# Side-chain replacements in a minibinder against SlyX

The target is the SlyX protein from Betaproteobacteria.

Target sequence: MTIEHRLVDIEIKLTAQEDLIQSLNDQVYLQHKQIDELRALCTALIKRLEEAASDGAGADPYAHEKPPHY

Starting binder sequence: MTEAEVRRLAEAIFQLIKAHPTVSAARDPIEARFAGVKSVADGRLFAALLLQLPPARHAETKRALREHRREERRLKRMLGLPVNENEDDNA

Predicted starting complex, target first:
Amino acid sequence: MTIEHRLVDIEIKLTAQEDLIQSLNDQVYLQHKQIDELRALCTALIKRLEEAASDGAGADPYAHEKPPHY
Amino acid sequence: MTEAEVRRLAEAIFQLIKAHPTVSAARDPIEARFAGVKSVADGRLFAALLLQLPPARHAETKRALREHRREERRLKRMLGLPVNENEDDNA
């Protein structure tokens, strides 16, 4: 009811909301990293399909698409 | 392949990725499942469908941000501060 009680209530709620914002920012960061990994995977898979489609069996006698180390 | 077949493949590979610590750790089973994809067009559809699967969490993030904006406006009104009535107030 008093201004002082209202200010304390507001400060408590602001602190909780700042914690929520940080958690959401962390989630957005992690999702961005996951999307980057998925994009890299898809790029690699599609590149192999493109090379197979353009090469044919006799188009490149030294076609050596080996997986990288990891 | 049909679109439904490609979608099922994307979902299956997404589950493999979730079951492993990194995408690199899931590489061999991913490549085994992807081996049946023979055309670039199917591969591109696969990529589009796979990349859509993670965004399911965006709706929860947007909802949380809307709730935060509502509470911020409520607190500003209590304090007599200027209130910015920006977009995305889904009541």
């Amino acid at each position: 009811m008093t201004i002082e009680h209202r200010l304390v209530d507001i400060e408590i709620k602001l602190t909780a909301q700042e914690d929520l914002i940080q958690s959401l920012n962390d989630q957005v960061y992690l999702q961005h990293k996951q999307i980057d990994e998925l994009r890299a995977l898809c790029t690699a898979l599609i590149k192999r399909l493109e090379e197979a489609a353009s090469d044919g069996a006799g188009a490149d006698p030294y076609a050596h698409e080996k997986p990288p180390h990891y | 392949m049909t679109e439904a077949e490609v979608r099922r493949l994307a979902e299956a590979i997404f589950q493999l990725i979730k079951a492993h610590p990194t995408v690199s750790a899931a590489r061999d089973p991913i490549e085994a499942r992807f081996a049946g994809v023979k055309s670039v067009a199917d591969g591109r559809l696969f990529a589009a469908l796979l990349l859509q699967l993670p965004p399911a969490r965006h709706a929860e993030t947007k909802r949380a941000l809307r709730e935060h904006r509502r509470e911020e406006r409520r607190l500003k009104r209590m304090l007599g501060l200027p209130v910015n009535e920006n977009e995305d107030d889904n009541a």

Every structure and every effect on binding described here is a computed estimate, plausible but unmeasured.

## V40->A

Against the target, the V40->A form is predicted to perform worse than the parent, meaning the best design so far, here the starting binder. V40, in binder helix 3, rests against target L49 and E50. With alanine, no reliable binding arrangement emerges, perhaps because a methyl group is too short to cover this patch. Valine stays.

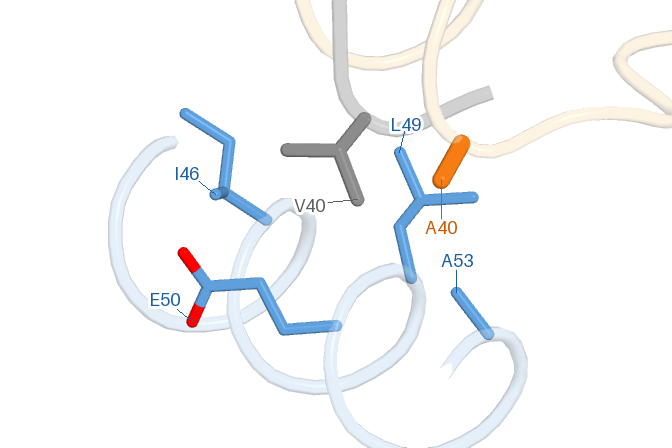
V40->A overlaid on the parent's pose near target I46, L49 and E50, with the old side chain gray, the new one orange and target residues blue. Dashes in these pictures mark polar contacts in a single prediction; a bond that most other predictions lack is treated as absent in the text.

## G36->P

Introducing G36->P into the binder raises its predicted affinity for the target. Neither residue makes lasting contact with the target from this loop position, so contacts do not explain the gain. Glycine is flexible and proline constrained, so the replacement may steady the loop between helices 2 and 3. This candidate becomes the parent.

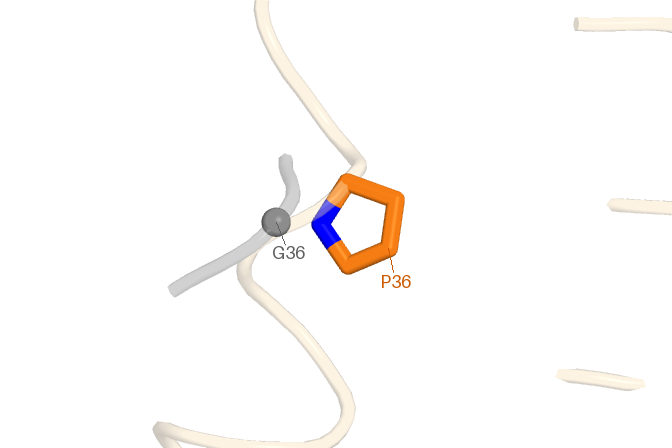
G36->P, with no target residue near enough to be drawn.

## V40->R

What happens to predicted binding with V40->R is that it goes down. Valine's contacts with target L49 and E50 give way to an uncertain pose. Arginine could in principle pair with E50, but this result and the alanine one together suggest that the site prefers a compact hydrophobic group of sufficient bulk.

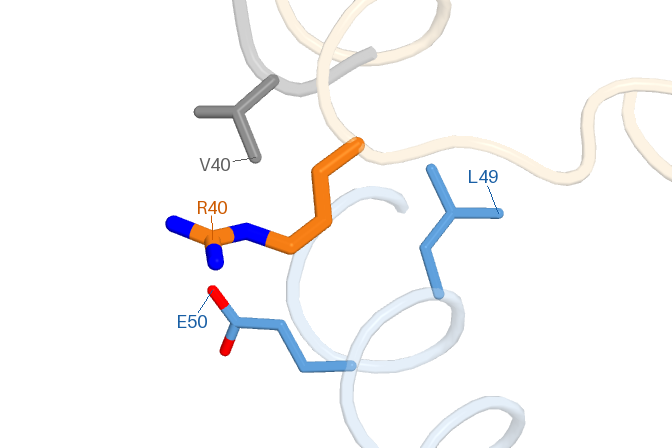
V40->R beside target L49 and E50.

## I17->M, F34->Y and G43->Q

Modelled binding with I17->M, F34->Y and G43->Q worsens sharply. In the parent, binder F34 lies against target L45 and L49, binder I17 grazes target L38 and L41, and binder G43 skims target I46 and L49. The candidate cannot be placed reliably. A buried hydroxyl or crowding by glutamine could be responsible, but the effects cannot be separated.

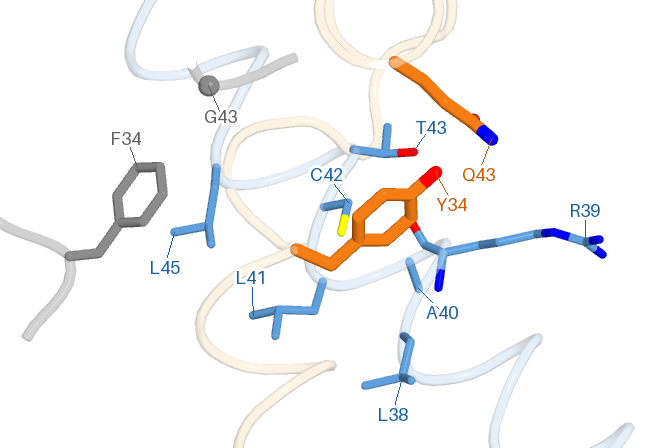
F34->Y and G43->Q overlaid on the parent's pose, with target L38, L41, C42 and L45.

## I13->V

With I13->V, the binder's predicted affinity stays about where it was. Neither side chain at this helix 1 position consistently reaches the target. Elsewhere, binder R27 takes over from binder V23 in touching target L41. The smaller residue seems tolerated, but the parent keeps isoleucine.

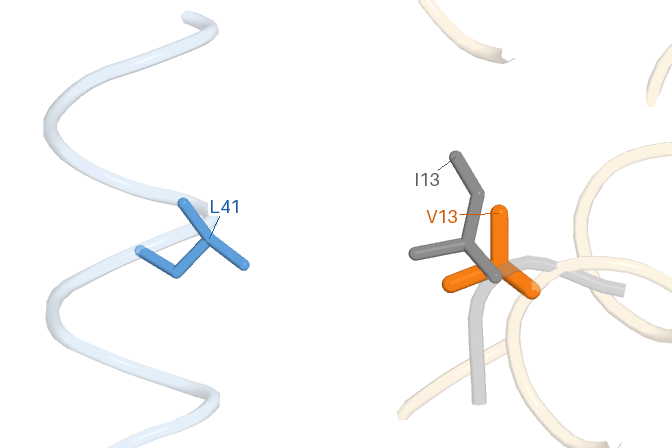
I13->V with target L41.

## H58->L

Against the target, the H58->L form is predicted to perform far better than the parent. Histidine at this helix 3 position only brushes target Q31. Leucine nestles among target V28, H32 and I35 and makes a backbone hydrogen bond with Q31. Binder V23, L51 and P55 also gain contacts with target Q34, C42 and I35 respectively, although V23 leaves target L41.

A nonpolar side chain probably suits the patch around target V28 and I35 better than the polar histidine ring, helping the neighbouring residues settle. The replacement is carried forward.

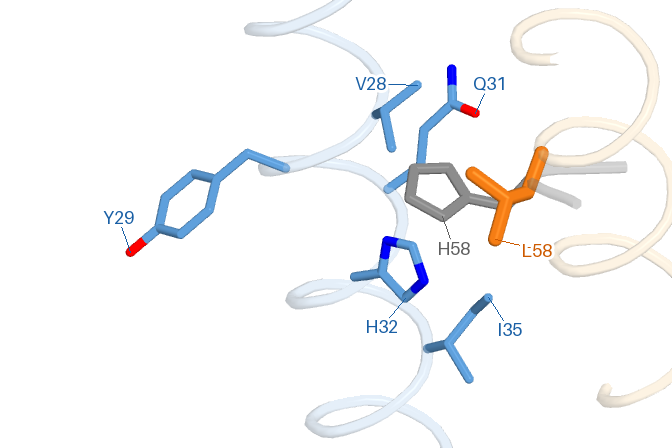
H58->L with target V28, Q31, H32 and I35.

## L51->K, E72->D and L75->V

Introducing L51->K, E72->D and L75->V greatly lowers predicted affinity. In the parent's helix 3, L51 meets target L38, R39 and C42; E72 meets target L14 and I21, close to the similarly charged E18; and L75 covers target I10, K13 and L14. The candidate has no dependable pose. Lysine may be repelled by target R39, while the two shorter side chains may loosen packing.

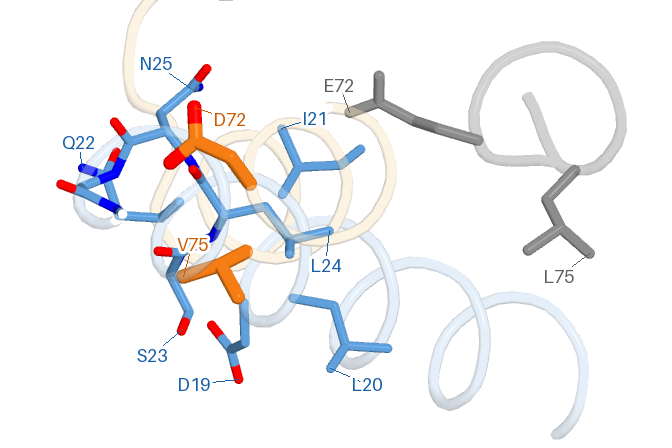
E72->D and L75->V overlaid on the parent's pose, with target L20, I21, L24 and N25.

## L53->K

With L53->K, predicted binding goes down steeply. Neither residue holds a contact with the target, yet the binder shifts. Binder V23 loses its backbone hydrogen bond to target E37, and binder L50 and R57 come away from target L38 and Q31 respectively. The leucine may support the binder's own fold, which would let it shape the interface indirectly.

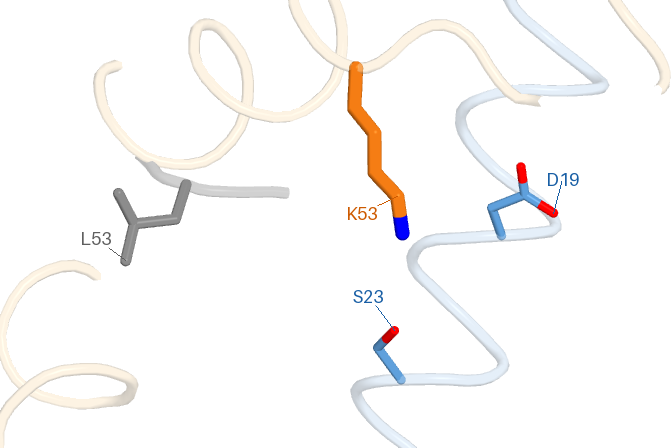
L53->K with target D19 and S23, the parent binder overlaid on the new pose.

## L51->A, L75->G and L81->K

Computed binding with L51->A, L75->G and L81->K worsens greatly, and no credible complex emerges. Binder L51 and L75 normally cover the patches around target L38 and I10, whereas loop residue L81 only grazes target L14. Lost hydrophobic surface is a likely cause, and glycine may also weaken helix 3, but no single replacement can be blamed.

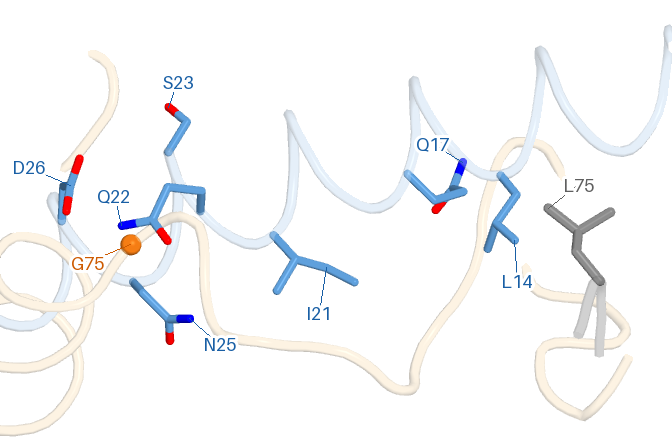
L75->G overlaid on the parent's pose, with target L14, Q17 and I21.

## F34->K

With F34->K, the binder's predicted affinity falls a long way. The phenylalanine ring on helix 2 lies against target L45 and L49, and with lysine the binder's placement becomes uncertain. These leucines offer nothing to compensate for a buried charge, which probably explains the preference for a nonpolar ring.

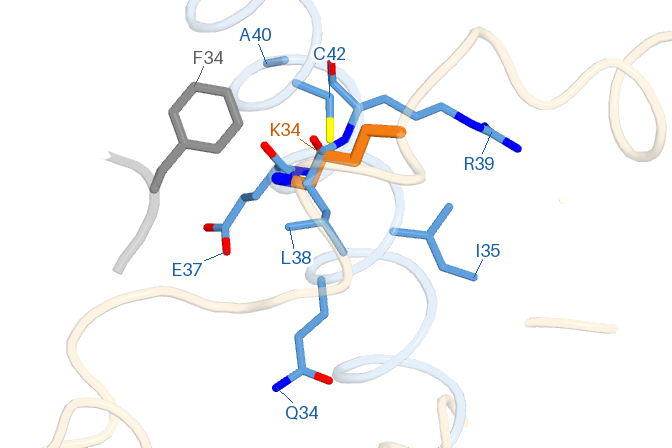
F34->K overlaid on the parent's pose, with target Q34, E37, L38 and C42.

## L58->I

The L58->I form is expected to perform worse against the target than the parent. Isoleucine touches target Q31, H32 and I35, but lacks leucine's contact with target V28 and its backbone hydrogen bond to Q31. Binder P54 and A64 also lose target L38 and L24 respectively. Shape seems to matter alongside hydrophobicity, since isoleucine has the same size but branches closer to the backbone.

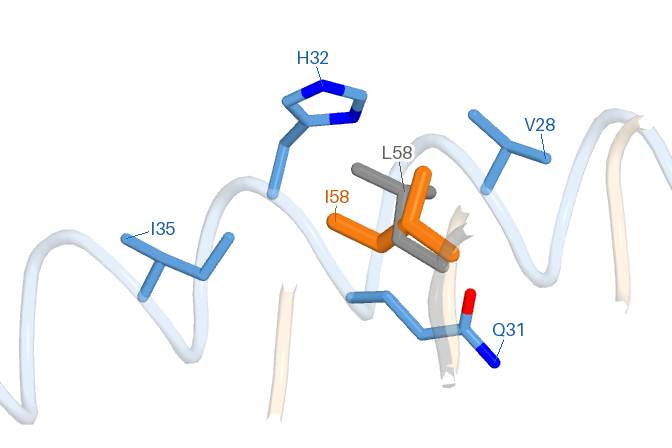
L58->I with target V28, Q31, H32 and I35.

## R44->F, K62->N and E72->I

Introducing R44->F, K62->N and E72->I lowers modelled affinity severely, leaving the pose unresolved. In the parent, R44 leans on target I46 and forms a salt bridge with target E50, K62 touches target V28, and E72 touches target L14 and I21. Isoleucine removes a possible repulsion from target E18, but phenylalanine cannot keep the salt bridge, and any individual benefit is hidden in the combination.

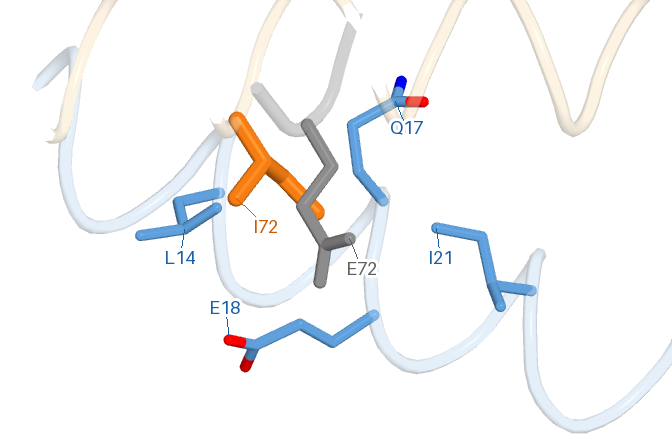
E72->I overlaid on the parent's pose, with target L14, Q17, E18 and I21.

## L51->Q, E72->Y and L79->Y

What happens to computed binding with L51->Q, E72->Y and L79->Y is that it drops sharply. No trustworthy pose remains. Glutamine puts a polar amide where binder L51 meets target L38, R39 and C42. The tyrosines may be too bulky where binder E72 meets target L14 and I21, and binder L79 meets target I10 and E11. Any of these could contribute.

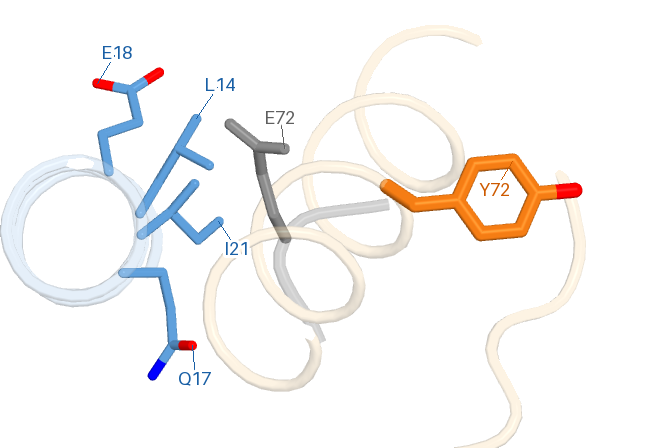
E72->Y overlaid on the parent's pose, with target L14, Q17, E18 and I21.

## E31->L

Predicted binding with E31->L worsens greatly. E31, on binder helix 2, forms a salt bridge with target R48, and the leucine candidate finds no convincing position on the target. Because this replacement comes alone, it suggests that the charge pair helps anchor the helix in a way that a hydrophobic side chain cannot.

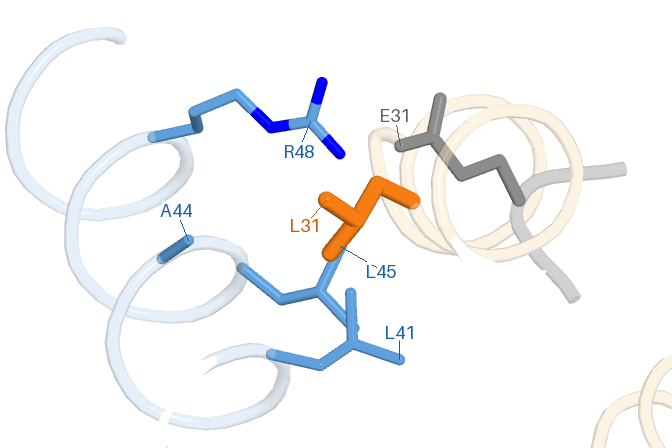
E31->L overlaid on the parent's pose, with target L41, A44, L45 and R48.

## R57->Y

With R57->Y, the binder's expected affinity falls. Both side chains rest on target Q31, but only arginine makes a hydrogen bond to target Q34. Its long, flexible chain probably brings a donor to that amide where the rigid tyrosine ring cannot. The parent keeps arginine.

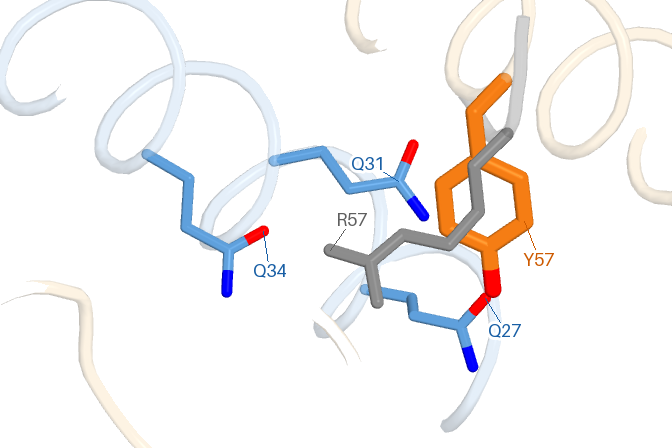
R57->Y with target Q27, Q31 and Q34.

## M1->F, P21->T and V37->R

Against the target, the form with M1->F, P21->T and V37->R is predicted to perform far worse than the parent. All are binder loop positions: M1 touches target Y70, while P21 and V37 just reach target Q34 and L49 respectively. The candidate has no reliable pose, and these modest contacts do not readily explain why. Altered loop geometry is one possibility.

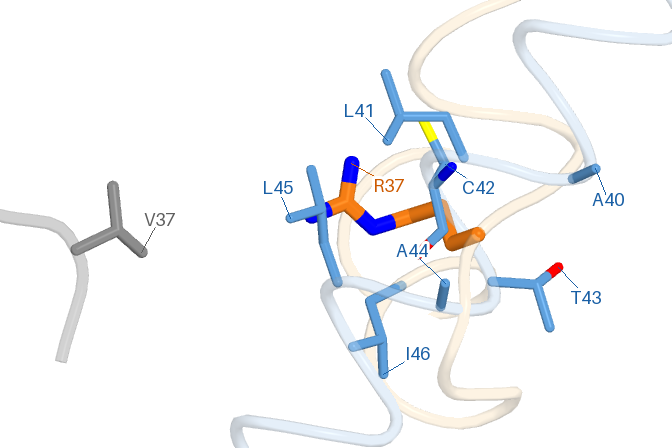
V37->R overlaid on the parent's pose, with target L41, C42, L45 and I46.

## I17->R, R44->Y and R57->Y

Introducing I17->R, R44->Y and R57->Y sharply lowers predicted affinity and leaves the complex ill defined. Arginine brings a charge to where binder I17 meets target L38, and tyrosine cannot reproduce the salt bridge from binder R44 to target E50. R57->Y alone causes a smaller loss, so one or both of its companions probably add to the damage.

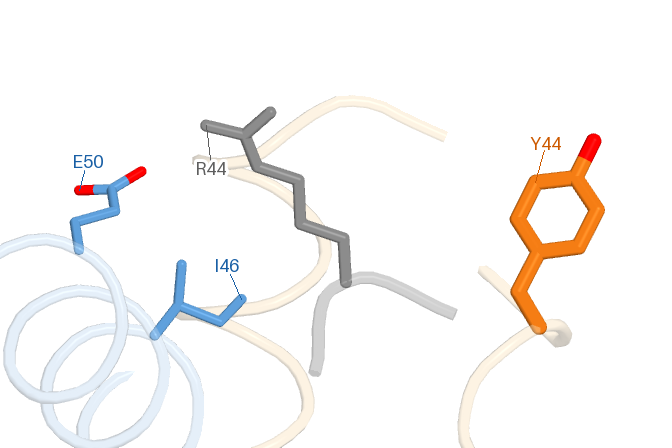
R44->Y overlaid on the parent's pose, with target I46 and E50.

## P54->A, P55->R and E67->A

With P54->A, P55->R and E67->A, predicted binding goes up. Binder A54 keeps proline's contact with target I35 but not L38. Binder R55 gives up target I35 and sits near the likewise positive target R39, while position 67 has no lasting contact before or after. Binder E72 gains packing against target E18, and binder L51 loses target C42.

These contacts hardly account for an improvement. Proline disrupts helical hydrogen bonding and alanine favors helices, so helix 3 may be better formed, though no replacement is isolated. This candidate becomes the parent.

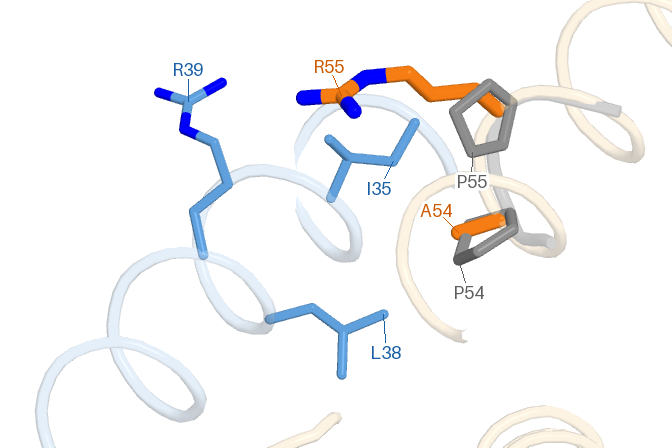
P54->A and P55->R with target I35, L38 and R39.

## K18->A, A54->R and R55->P

Modelled binding with K18->A, A54->R and R55->P worsens greatly. Binder position 18 has no regular target contact in either form. Binder R54 lies against target Q34, I35 and L38, with a hydrogen bond to Q34, while the restored P55 only grazes I35. Binder L58 regains its backbone hydrogen bond to target Q31, but binder T61 and E72 lose packing against target V28 and E18 respectively.

Extra local contacts thus need not improve a prediction. The returning proline may disturb helix 3, although either companion could also be responsible. The parent is retained.

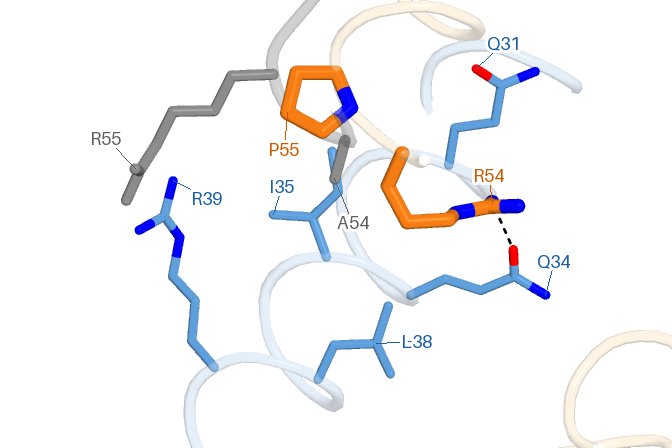
A54->R and R55->P with target Q31, Q34, I35, L38 and R39.

## The resulting design

The best design overall carries G36->P, P54->A, P55->R, H58->L and E67->A. It is predicted to bind far better than the starting binder, with a confidently modelled interface.

Final binder sequence: MTEAEVRRLAEAIFQLIKAHPTVSAARDPIEARFAPVKSVADGRLFAALLLQLARARLAETKRALRAHRREERRLKRMLGLPVNENEDDNA

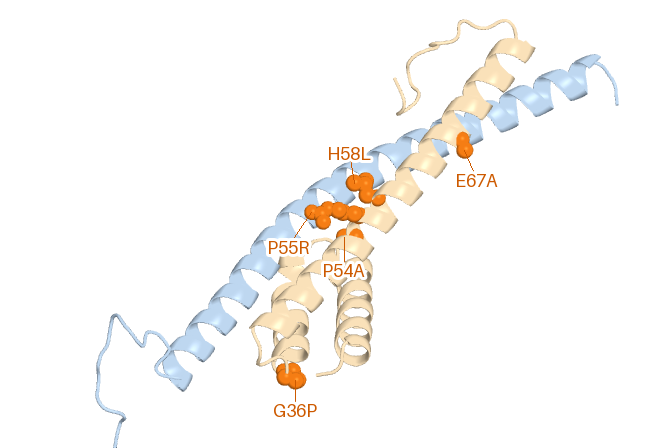
The whole final complex, with the target pale blue, the binder pale orange and side chains that differ from the start as orange spheres.

## What this target wants from a binder

The predictions favor hydrophobic coverage along the target's helical surface, from I10 to L49. The clearest preferences on the binder are leucine at 58 against target V28, H32 and I35, phenylalanine at 34 against target L45 and L49, and valine at 40 against target L49 and E50. Binder I17, L51, L75 and L79 extend this nonpolar surface, though they are tested only in combinations.

The predictions also favor matched polar partners: an acidic residue at binder 31 for target R48, arginine over tyrosine at binder 57 beside target Q31 and Q34, and, less certainly, a basic residue at binder 44 for target E50. Backbone support appears to help too, with proline at binder loop position 36, leucine retained at 53 and possibly helix-forming residues at 54 and 55.

The changes to avoid, on these predictions, are placing charges against hydrophobic patches, trimming side chains that cover the target, breaking salt bridges and assuming that similar residues such as leucine and isoleucine are interchangeable.